The surface that the binder covered on its target, a WYL domain-containing protein from Myxococcota, consisted of an exposed, threonine-rich strand and the loops beside it. The binder was a 119-residue nanobody, numbered here sequentially along its chain, as is the target. All structures and binding effects described below were computed, and none was measured.

Target sequence: MDPKNRRRHRVFATKHTEYHLRADECVGVRDRTTGAWLRRHAALRLRAVQLPPIGADAEWIGRRLQFWGYATDVTTSPVTEVMRPELHALAHYVSGVRSGEIAA

Starting nanobody: QVQLQESGGGLVQAGGSLRLSCAASGSSIAPYTLGWYRQAPGKLRELVAAITTGGGTNYADSVKGRFTISRDNAKNTVYLQMNSLKAEDTAVYYCNAQRERNHAIVFYWGQGTQVTVSS

The two are predicted to dock like this:
Amino acid sequence: MDPKNRRRHRVFATKHTEYHLRADECVGVRDRTTGAWLRRHAALRLRAVQLPPIGADAEWIGRRLQFWGYATDVTTSPVTEVMRPELHALAHYVSGVRSGEIAA
Amino acid sequence: QVQLQESGGGLVQAGGSLRLSCAASGSSIAPYTLGWYRQAPGKLRELVAAITTGGGTNYADSVKGRFTISRDNAKNTVYLQMNSLKAEDTAVYYCNAQRERNHAIVFYWGQGTQVTVSS
Repeated sequence: MDPKNRRRHRVFATKHTEYHLRADECVGVRDRTTGAWLRRHAALRLRAVQLPPIGADAEWIGRRLQFWGYATDVTTSPVTEVMRPELHALAHYVSGVRSGEIAA
Repeated sequence: QVQLQESGGGLVQAGGSLRLSCAASGSSIAPYTLGWYRQAPGKLRELVAAITTGGGTNYADSVKGRFTISRDNAKNTVYLQMNSLKAEDTAVYYCNAQRERNHAIVFYWGQGTQVTVSS
């Protein structure tokens, strides 16, 4: 696990869900109640339309994330927290696996 | 995942009528709220009409009384009947399906079909 990857990641959490982003791409979704990683969540691999600059994360509290893909969009519940991922979370991200398997 | 394909767009004279169809594949439309949106050049995409799972409808003020949305779950298709067309109705029309899943709203979009109203 590469410690430098934590610097590129933010976690936007709603009441029930953590959205783990690398820059603007959703690379992990976790259920806050169960702790389970949701491998089939529609937001995975989509890009957020708007994000606060790093250092201004508090401006997103109460706002909804909007993720846009080619033919699929996702709008979240209101964000309640913005934080950095714990180191072990990086192992669950789809970007490493999906980056190596992007074809078809 | 739902894939949407619009058809029925084209060139029509002002005052005329056109019927758009949107065929869905990959899954049933039954659990979805369905809608038609449009986007003219240089403008934002706007809601035209929506129809809920229970058949409730909602229309933009600019189209009320002229446009009718309907759904046929057995044919997996949503329709937009457009009557008394005006030049300002010229736009690309997009079919949309949306539902709540995993505490988020998921939207699926078609590719769009061009409607051009000439005077």

In the starting model, the nanobody's third complementarity-determining region (CDR3) ran alongside the target strand. Its Ile105 and Phe107, together with framework residue Trp109, formed backbone-to-backbone hydrogen bonds with the target's Thr75, Asp73 and Ala71, respectively. This design served as the first lead, and every mutant was built from the current lead and compared with it.

The first mutant changed alanine 104 to glutamate, at a site where the alanine only grazed the target's Tyr19, His41, Val74, Thr75 and Thr76. Predicted binding was far worse than that of the current lead. No reliable bound arrangement emerged. A long, charged side chain probably had too little room among these residues, and burying it would have meant stripping away its water.

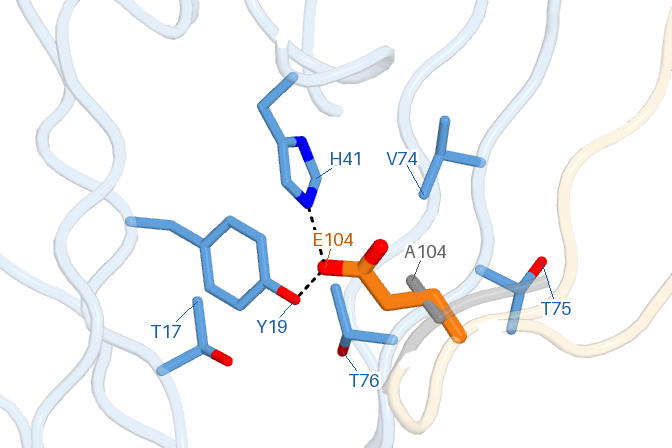
Alanine 104 to glutamate near the target's Tyr19, His41 and Val74 to Thr76, with the old side chain in gray, the new one in orange and target residues in blue. The close-ups each come from a single predicted structure, whose polar contacts are dashed; the text counts only contacts that most of the models share.

The next mutant combined histidine 103 to arginine with tyrosine 108 to threonine. His103 had rested against the target's His16 and made a backbone hydrogen bond to its Ser77, while Tyr108 had leaned on its Thr72. When evaluated, the pair severely hurt computed binding. The complex could not be modelled with confidence. Both substitutions removed a ring that lay against the target, and either could have been responsible.

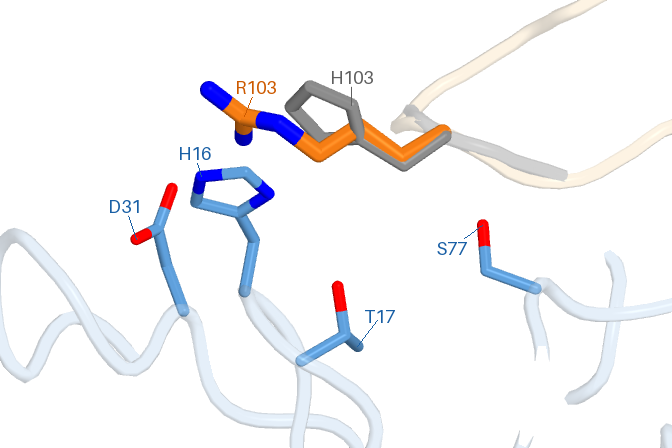
Histidine 103 to arginine, with the target's His16, Thr17, Asp31 and Ser77.

Changing phenylalanine 107 to isoleucine replaced a residue that both pressed against the target's Asp73 and paired with its backbone. The predicted effect, judged against the current lead, was neutral. Isoleucine kept the hydrogen bond and gave up the packing, suggesting that the ring had added little. The substitution was not kept.

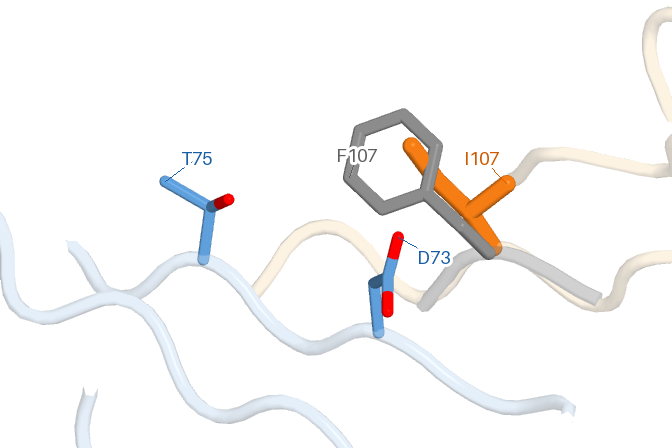
Phenylalanine 107 to isoleucine beside the target's Asp73 and Thr75.

Tyrosine 108 to methionine exchanged the ring lying on the target's Thr72 for a flexible chain. This weakened binding in the model. Methionine still touched Thr72, but the nanobody shifted on the target, so a rigid ring may have been better at holding this end of the loop in place.

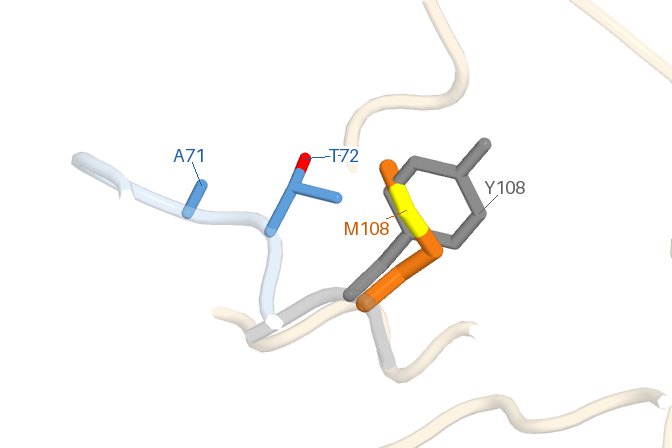
Tyrosine 108 to methionine near the target's Ala71 and Thr72.

Isoleucine 105 to tryptophan enlarged a residue whose steady contact was its backbone hydrogen bond with the target's Thr75. Predicted binding deteriorated. The bond survived, and the large ring gained no packing partner. Isoleucine branches at its beta carbon, which favors an extended backbone, and losing that preference may have made strand pairing more costly.

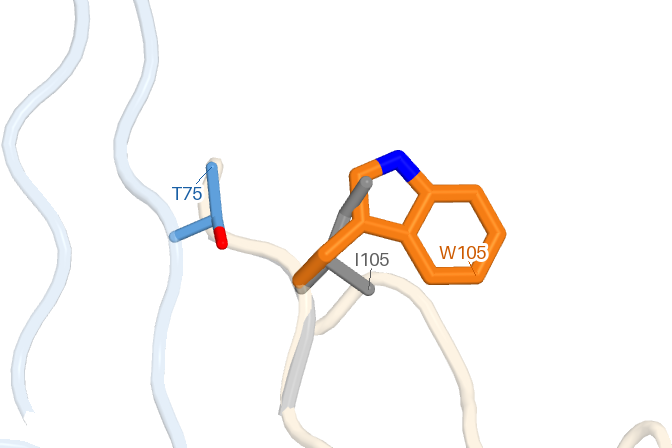
Isoleucine 105 to tryptophan opposite the target's Thr75.

Asparagine 102 to glutamate was then paired with alanine 104 to aspartate. Asn102 had lain against the target's His41, which Ala104 also brushed. Computed binding was much poorer than that of the current lead, and no trustworthy pose was found. The two acids could not be judged separately, although the result echoed the earlier glutamate and fitted a poor tolerance for charge at position 104.

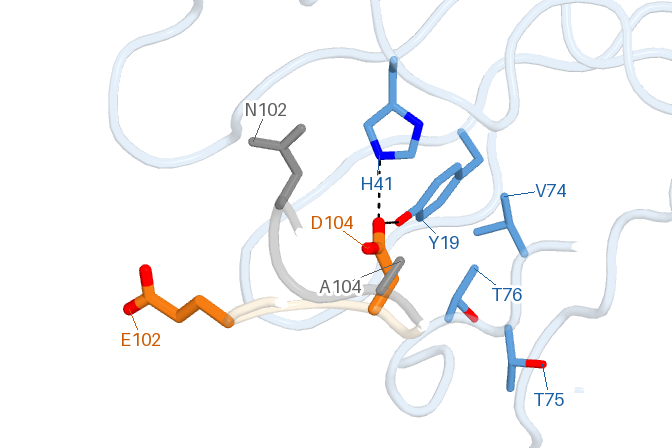
Asparagine 102 to glutamate and alanine 104 to aspartate, with the target's Tyr19, His41 and Val74 to Thr76.

Another mutant joined asparagine 102 to tyrosine with tyrosine 108 to histidine, altering the residues that met the target's His41 and Thr72, respectively. The combination helped predicted binding and became the current lead. Tyr102 retained the contact with His41 and also reached the target's Leu38, offering a broad ring to that hydrophobic side chain. His108 stayed against Thr72 and added a hydrogen bond to it. Both gains were plausible contributors, but neither substitution was tested alone.

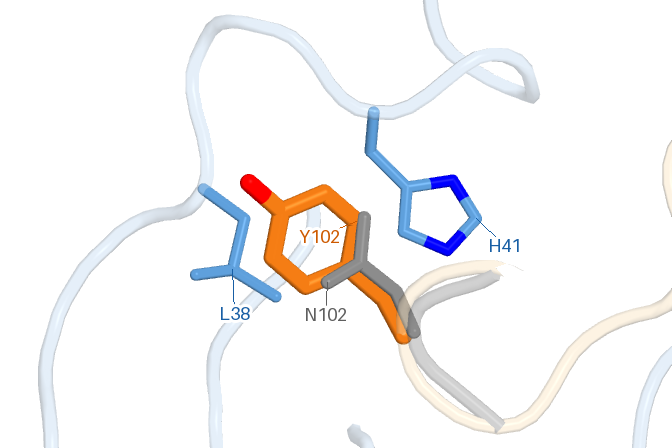
Asparagine 102 to tyrosine beside the target's Leu38 and His41.

On this new background, isoleucine 105 to tyrosine revisited the residue paired with the target's Thr75. The computed effect was a large reduction in binding. The backbone hydrogen bond persisted, but the nanobody's pose moved. As with tryptophan, an aromatic ring appeared to be a poor replacement for a compact, branched side chain here.

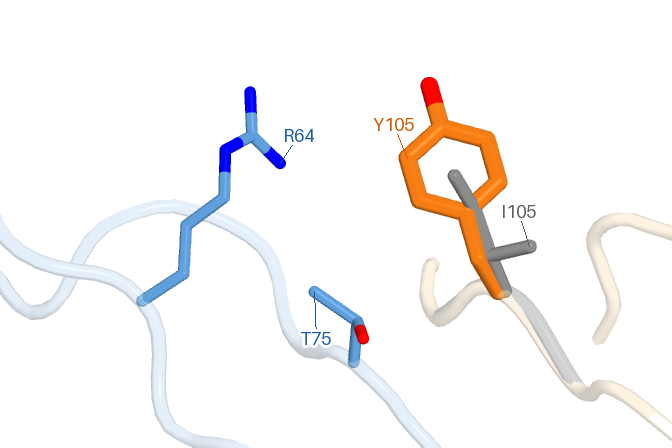
Isoleucine 105 to tyrosine, with the target's Arg64 and Thr75.

Glutamine 98 to asparagine shortened a CDR3 residue that had no persistent contact with the target. This left predicted binding essentially as it was. Asparagine made no lasting contact either, as might be expected of a conservative change away from the interface, and the lead kept its glutamine.

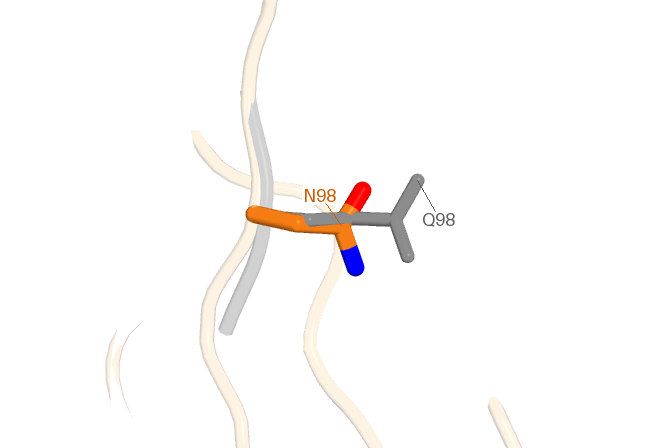
Glutamine 98 to asparagine, with no target residue near enough to be drawn.

Alanine 104 to valine was tested together with histidine 108 to tyrosine. The alanine had sat lightly against the target strand and neighboring residues, and the histidine had both packed against and hydrogen-bonded to the target's Thr72. Modelled binding deteriorated sharply. Val104 pressed on the target's His41, Val74, Thr75 and Thr76, but the nanobody's Tyr102 lost the target's Leu38, and Tyr108 touched Thr72 without the hydrogen bond. The losses seemed to outweigh the added packing, though their shares were unclear.

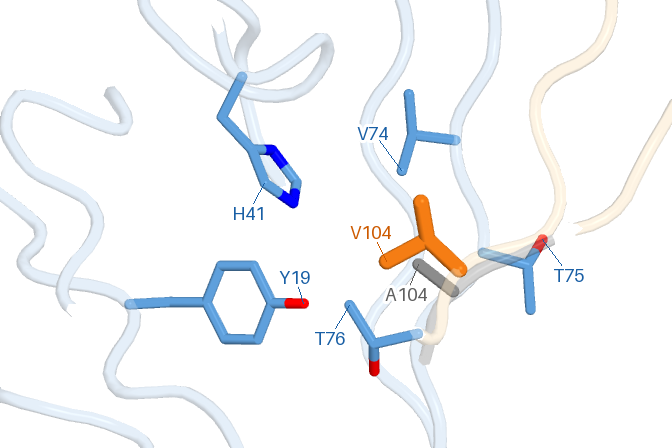
Alanine 104 to valine among the target's Tyr19, His41 and Val74 to Thr76.

Phenylalanine 107 to threonine again removed the ring from the target's Asp73, at a position also held by backbone pairing. Predicted binding was better than that of the current lead, so this mutant took its place, carrying Tyr102 and His108 forward. Threonine preserved the backbone hydrogen bond and made no new contact, so the contacts alone did not explain the gain. Like isoleucine it favors a strand, but its smaller, polar side chain may have been more comfortable beside an aspartate.

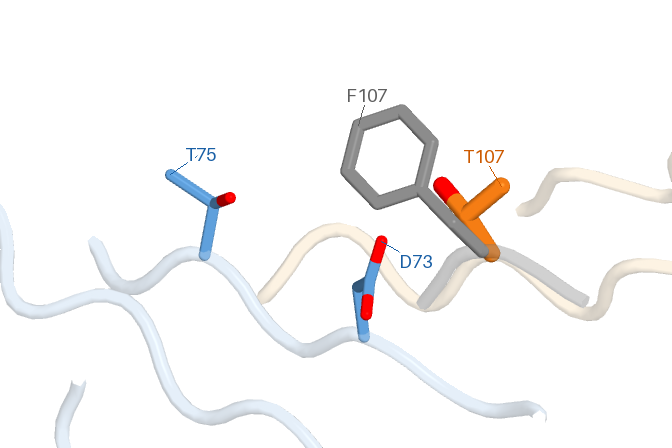
Phenylalanine 107 to threonine beside the target's Asp73 and Thr75.

Threonine 107 to tyrosine put a ring at the same position, where threonine had engaged only the backbone of the target's Asp73. The substitution hurt computed binding. Tyrosine kept the hydrogen bond and restored packing on Asp73, which suggested that covering this charged residue with a ring was no advantage, even when the ring carried a hydroxyl.

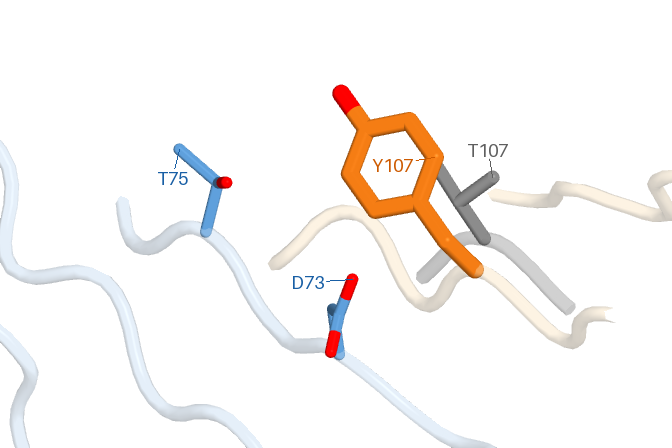
Threonine 107 to tyrosine next to the target's Asp73 and Thr75.

The following mutant carried tyrosine 102 to threonine and isoleucine 105 to leucine. Tyr102 had spanned the target's Leu38 and His41, and Ile105 had paired with its Thr75. The predicted effect on binding was a steep reduction. Thr102 formed a hydrogen bond to His41 but no longer packed on either residue, while Leu105 maintained the backbone bond. Lost aromatic coverage, lost beta branching or both could have accounted for the drop.

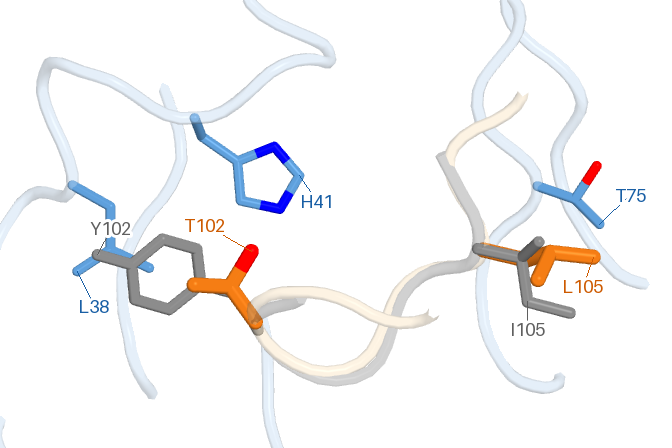
Tyrosine 102 to threonine and isoleucine 105 to leucine, with the target's Leu38, His41 and Thr75.

Valine 106 to asparagine was combined with histidine 108 to serine. Val106 had nestled against the target's Ala42 and Val74, and His108 had supplied packing and a hydrogen bond at its Thr72. Together the substitutions greatly weakened predicted binding, leaving no dependable model of the complex. An amide would be ill suited to that nonpolar patch, and serine would cover little of Thr72, so both were reasonable suspects.

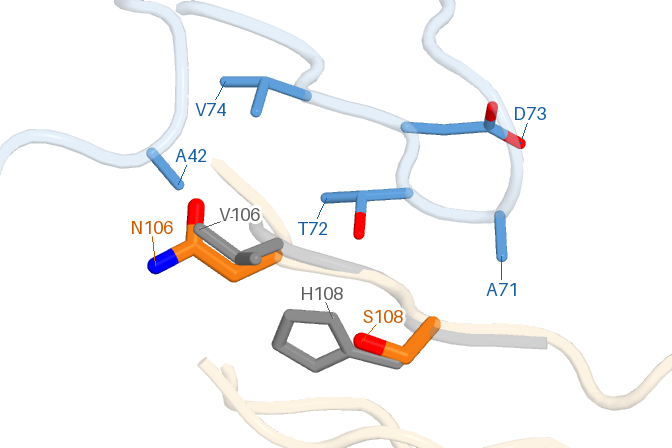
Valine 106 to asparagine and histidine 108 to serine, laid onto the earlier design's pose with the target's Ala42 and Ala71 to Val74.

Isoleucine 105 to leucine appeared again, now with threonine 107 to isoleucine, changing the residues paired with the target's Thr75 and Asp73. Computed binding declined. Both backbone hydrogen bonds remained, so the contacts offered no explanation. Isoleucine at 107 had earlier only matched phenylalanine, which threonine later surpassed, making it a plausible contributor, but leucine could also have played a part.

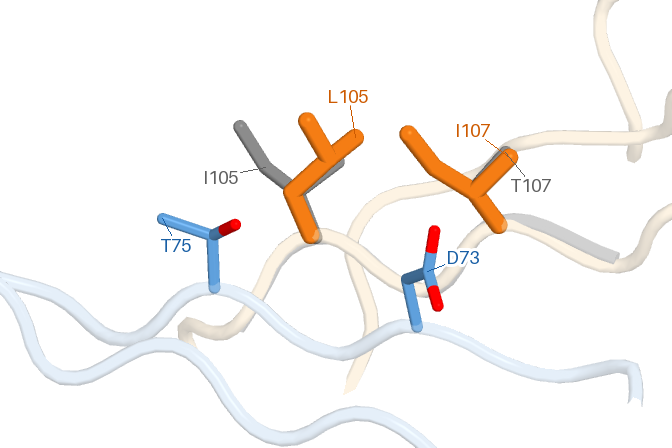
Isoleucine 105 to leucine and threonine 107 to isoleucine opposite the target's Thr75 and Asp73.

Alanine 104 to valine was next made alone, enlarging the methyl group that skimmed the target's Tyr19, His41 and Val74 to Thr76. Predicted binding was worse than that of the current lead. Valine again packed against His41, Val74, Thr75 and Thr76, while the nanobody's Tyr102 lost its hold on both Leu38 and His41 of the target. Even modest extra bulk apparently displaced a neighbor, showing how a residue can gain contacts at the expense of the whole interface.

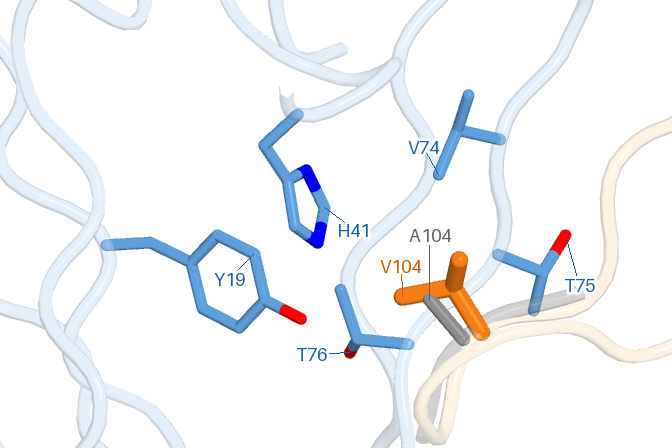
Alanine 104 to valine, with the target's Tyr19, His41, Val74, Thr75 and Thr76.

Histidine 103 to threonine replaced the ring resting on the target's His16, in a residue whose backbone also bonded to its Ser77. On evaluation, this badly hurt modelled binding. Threonine still touched His16 and made a backbone-to-backbone hydrogen bond with Ser77, so the contacts did little to explain the size of the loss. Histidine's flat ring may have fitted His16 more closely or better supported the shape of the loop.

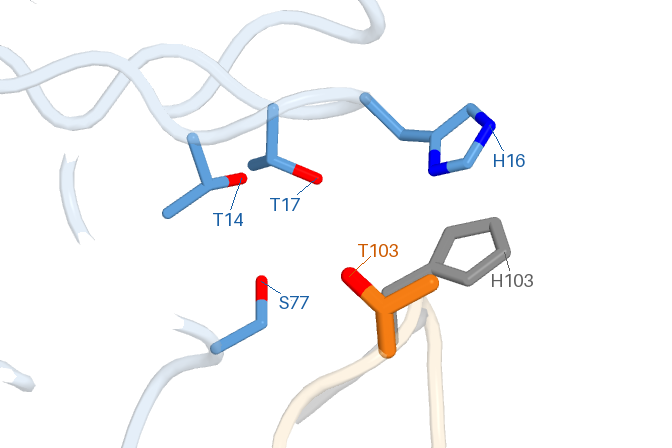
Histidine 103 to threonine near the target's Thr14, His16, Thr17 and Ser77.

Tyrosine 102 to isoleucine was paired with valine 106 to isoleucine. The tyrosine had covered the target's Leu38 and His41, and the valine its Ala42 and Val74. The predicted effect was a reduction in binding. Ile102 held only His41, and Ile106 only Ala42. Hydrophobic character alone seemed insufficient without the appropriate reach and shape, although the two substitutions were not separated.

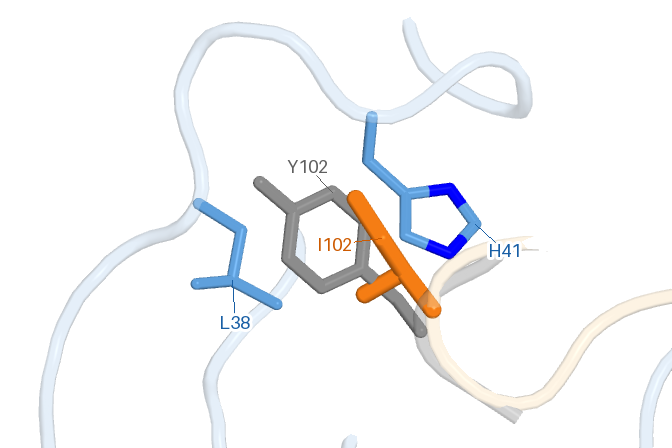
Tyrosine 102 to isoleucine beside the target's Leu38 and His41.

The best design overall therefore carried three substitutions: asparagine 102 to tyrosine, phenylalanine 107 to threonine and tyrosine 108 to histidine. Its interface was modelled with confidence, and its predicted binding was far better than that of the starting nanobody.

Final nanobody: QVQLQESGGGLVQAGGSLRLSCAASGSSIAPYTLGWYRQAPGKLRELVAAITTGGGTNYADSVKGRFTISRDNAKNTVYLQMNSLKAEDTAVYYCNAQRERYHAIVTHWGQGTQVTVSS

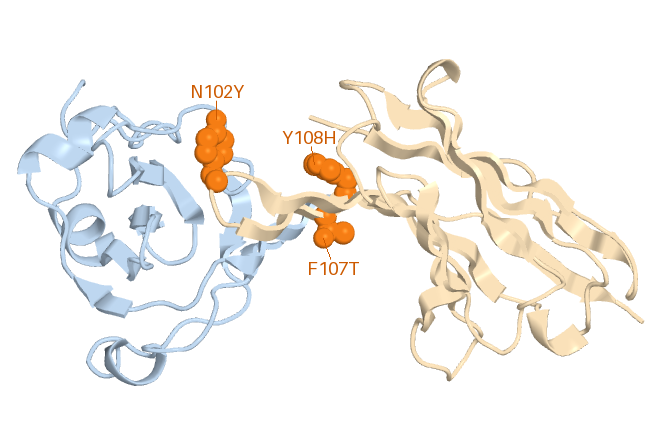
The whole final complex, with the target in pale blue, the nanobody in pale orange and the side chains that differ from the start as orange spheres.

For this target, the predictions favored an extended CDR3 in which binder positions 105 and 107, continuing into framework Trp109, paired with the backbone of the target's Thr75, Asp73 and Ala71. Beta-branched residues suited that stretch: isoleucine at 105, valine at 106 against the target's Ala42 and Val74, and a small, polar threonine at 107. Rings were favored on either side, with tyrosine at 102 reaching the target's Leu38 and His41, histidine at 103 on its His16, and histidine at 108 packing against and hydrogen-bonding to its Thr72. The support for the choices at 102, 106 and 108 came largely from double mutants and was less direct. The predictions argued against charge or added bulk in place of alanine at 104, against aromatic side chains at 105 and 107, and against giving up the histidine at 103.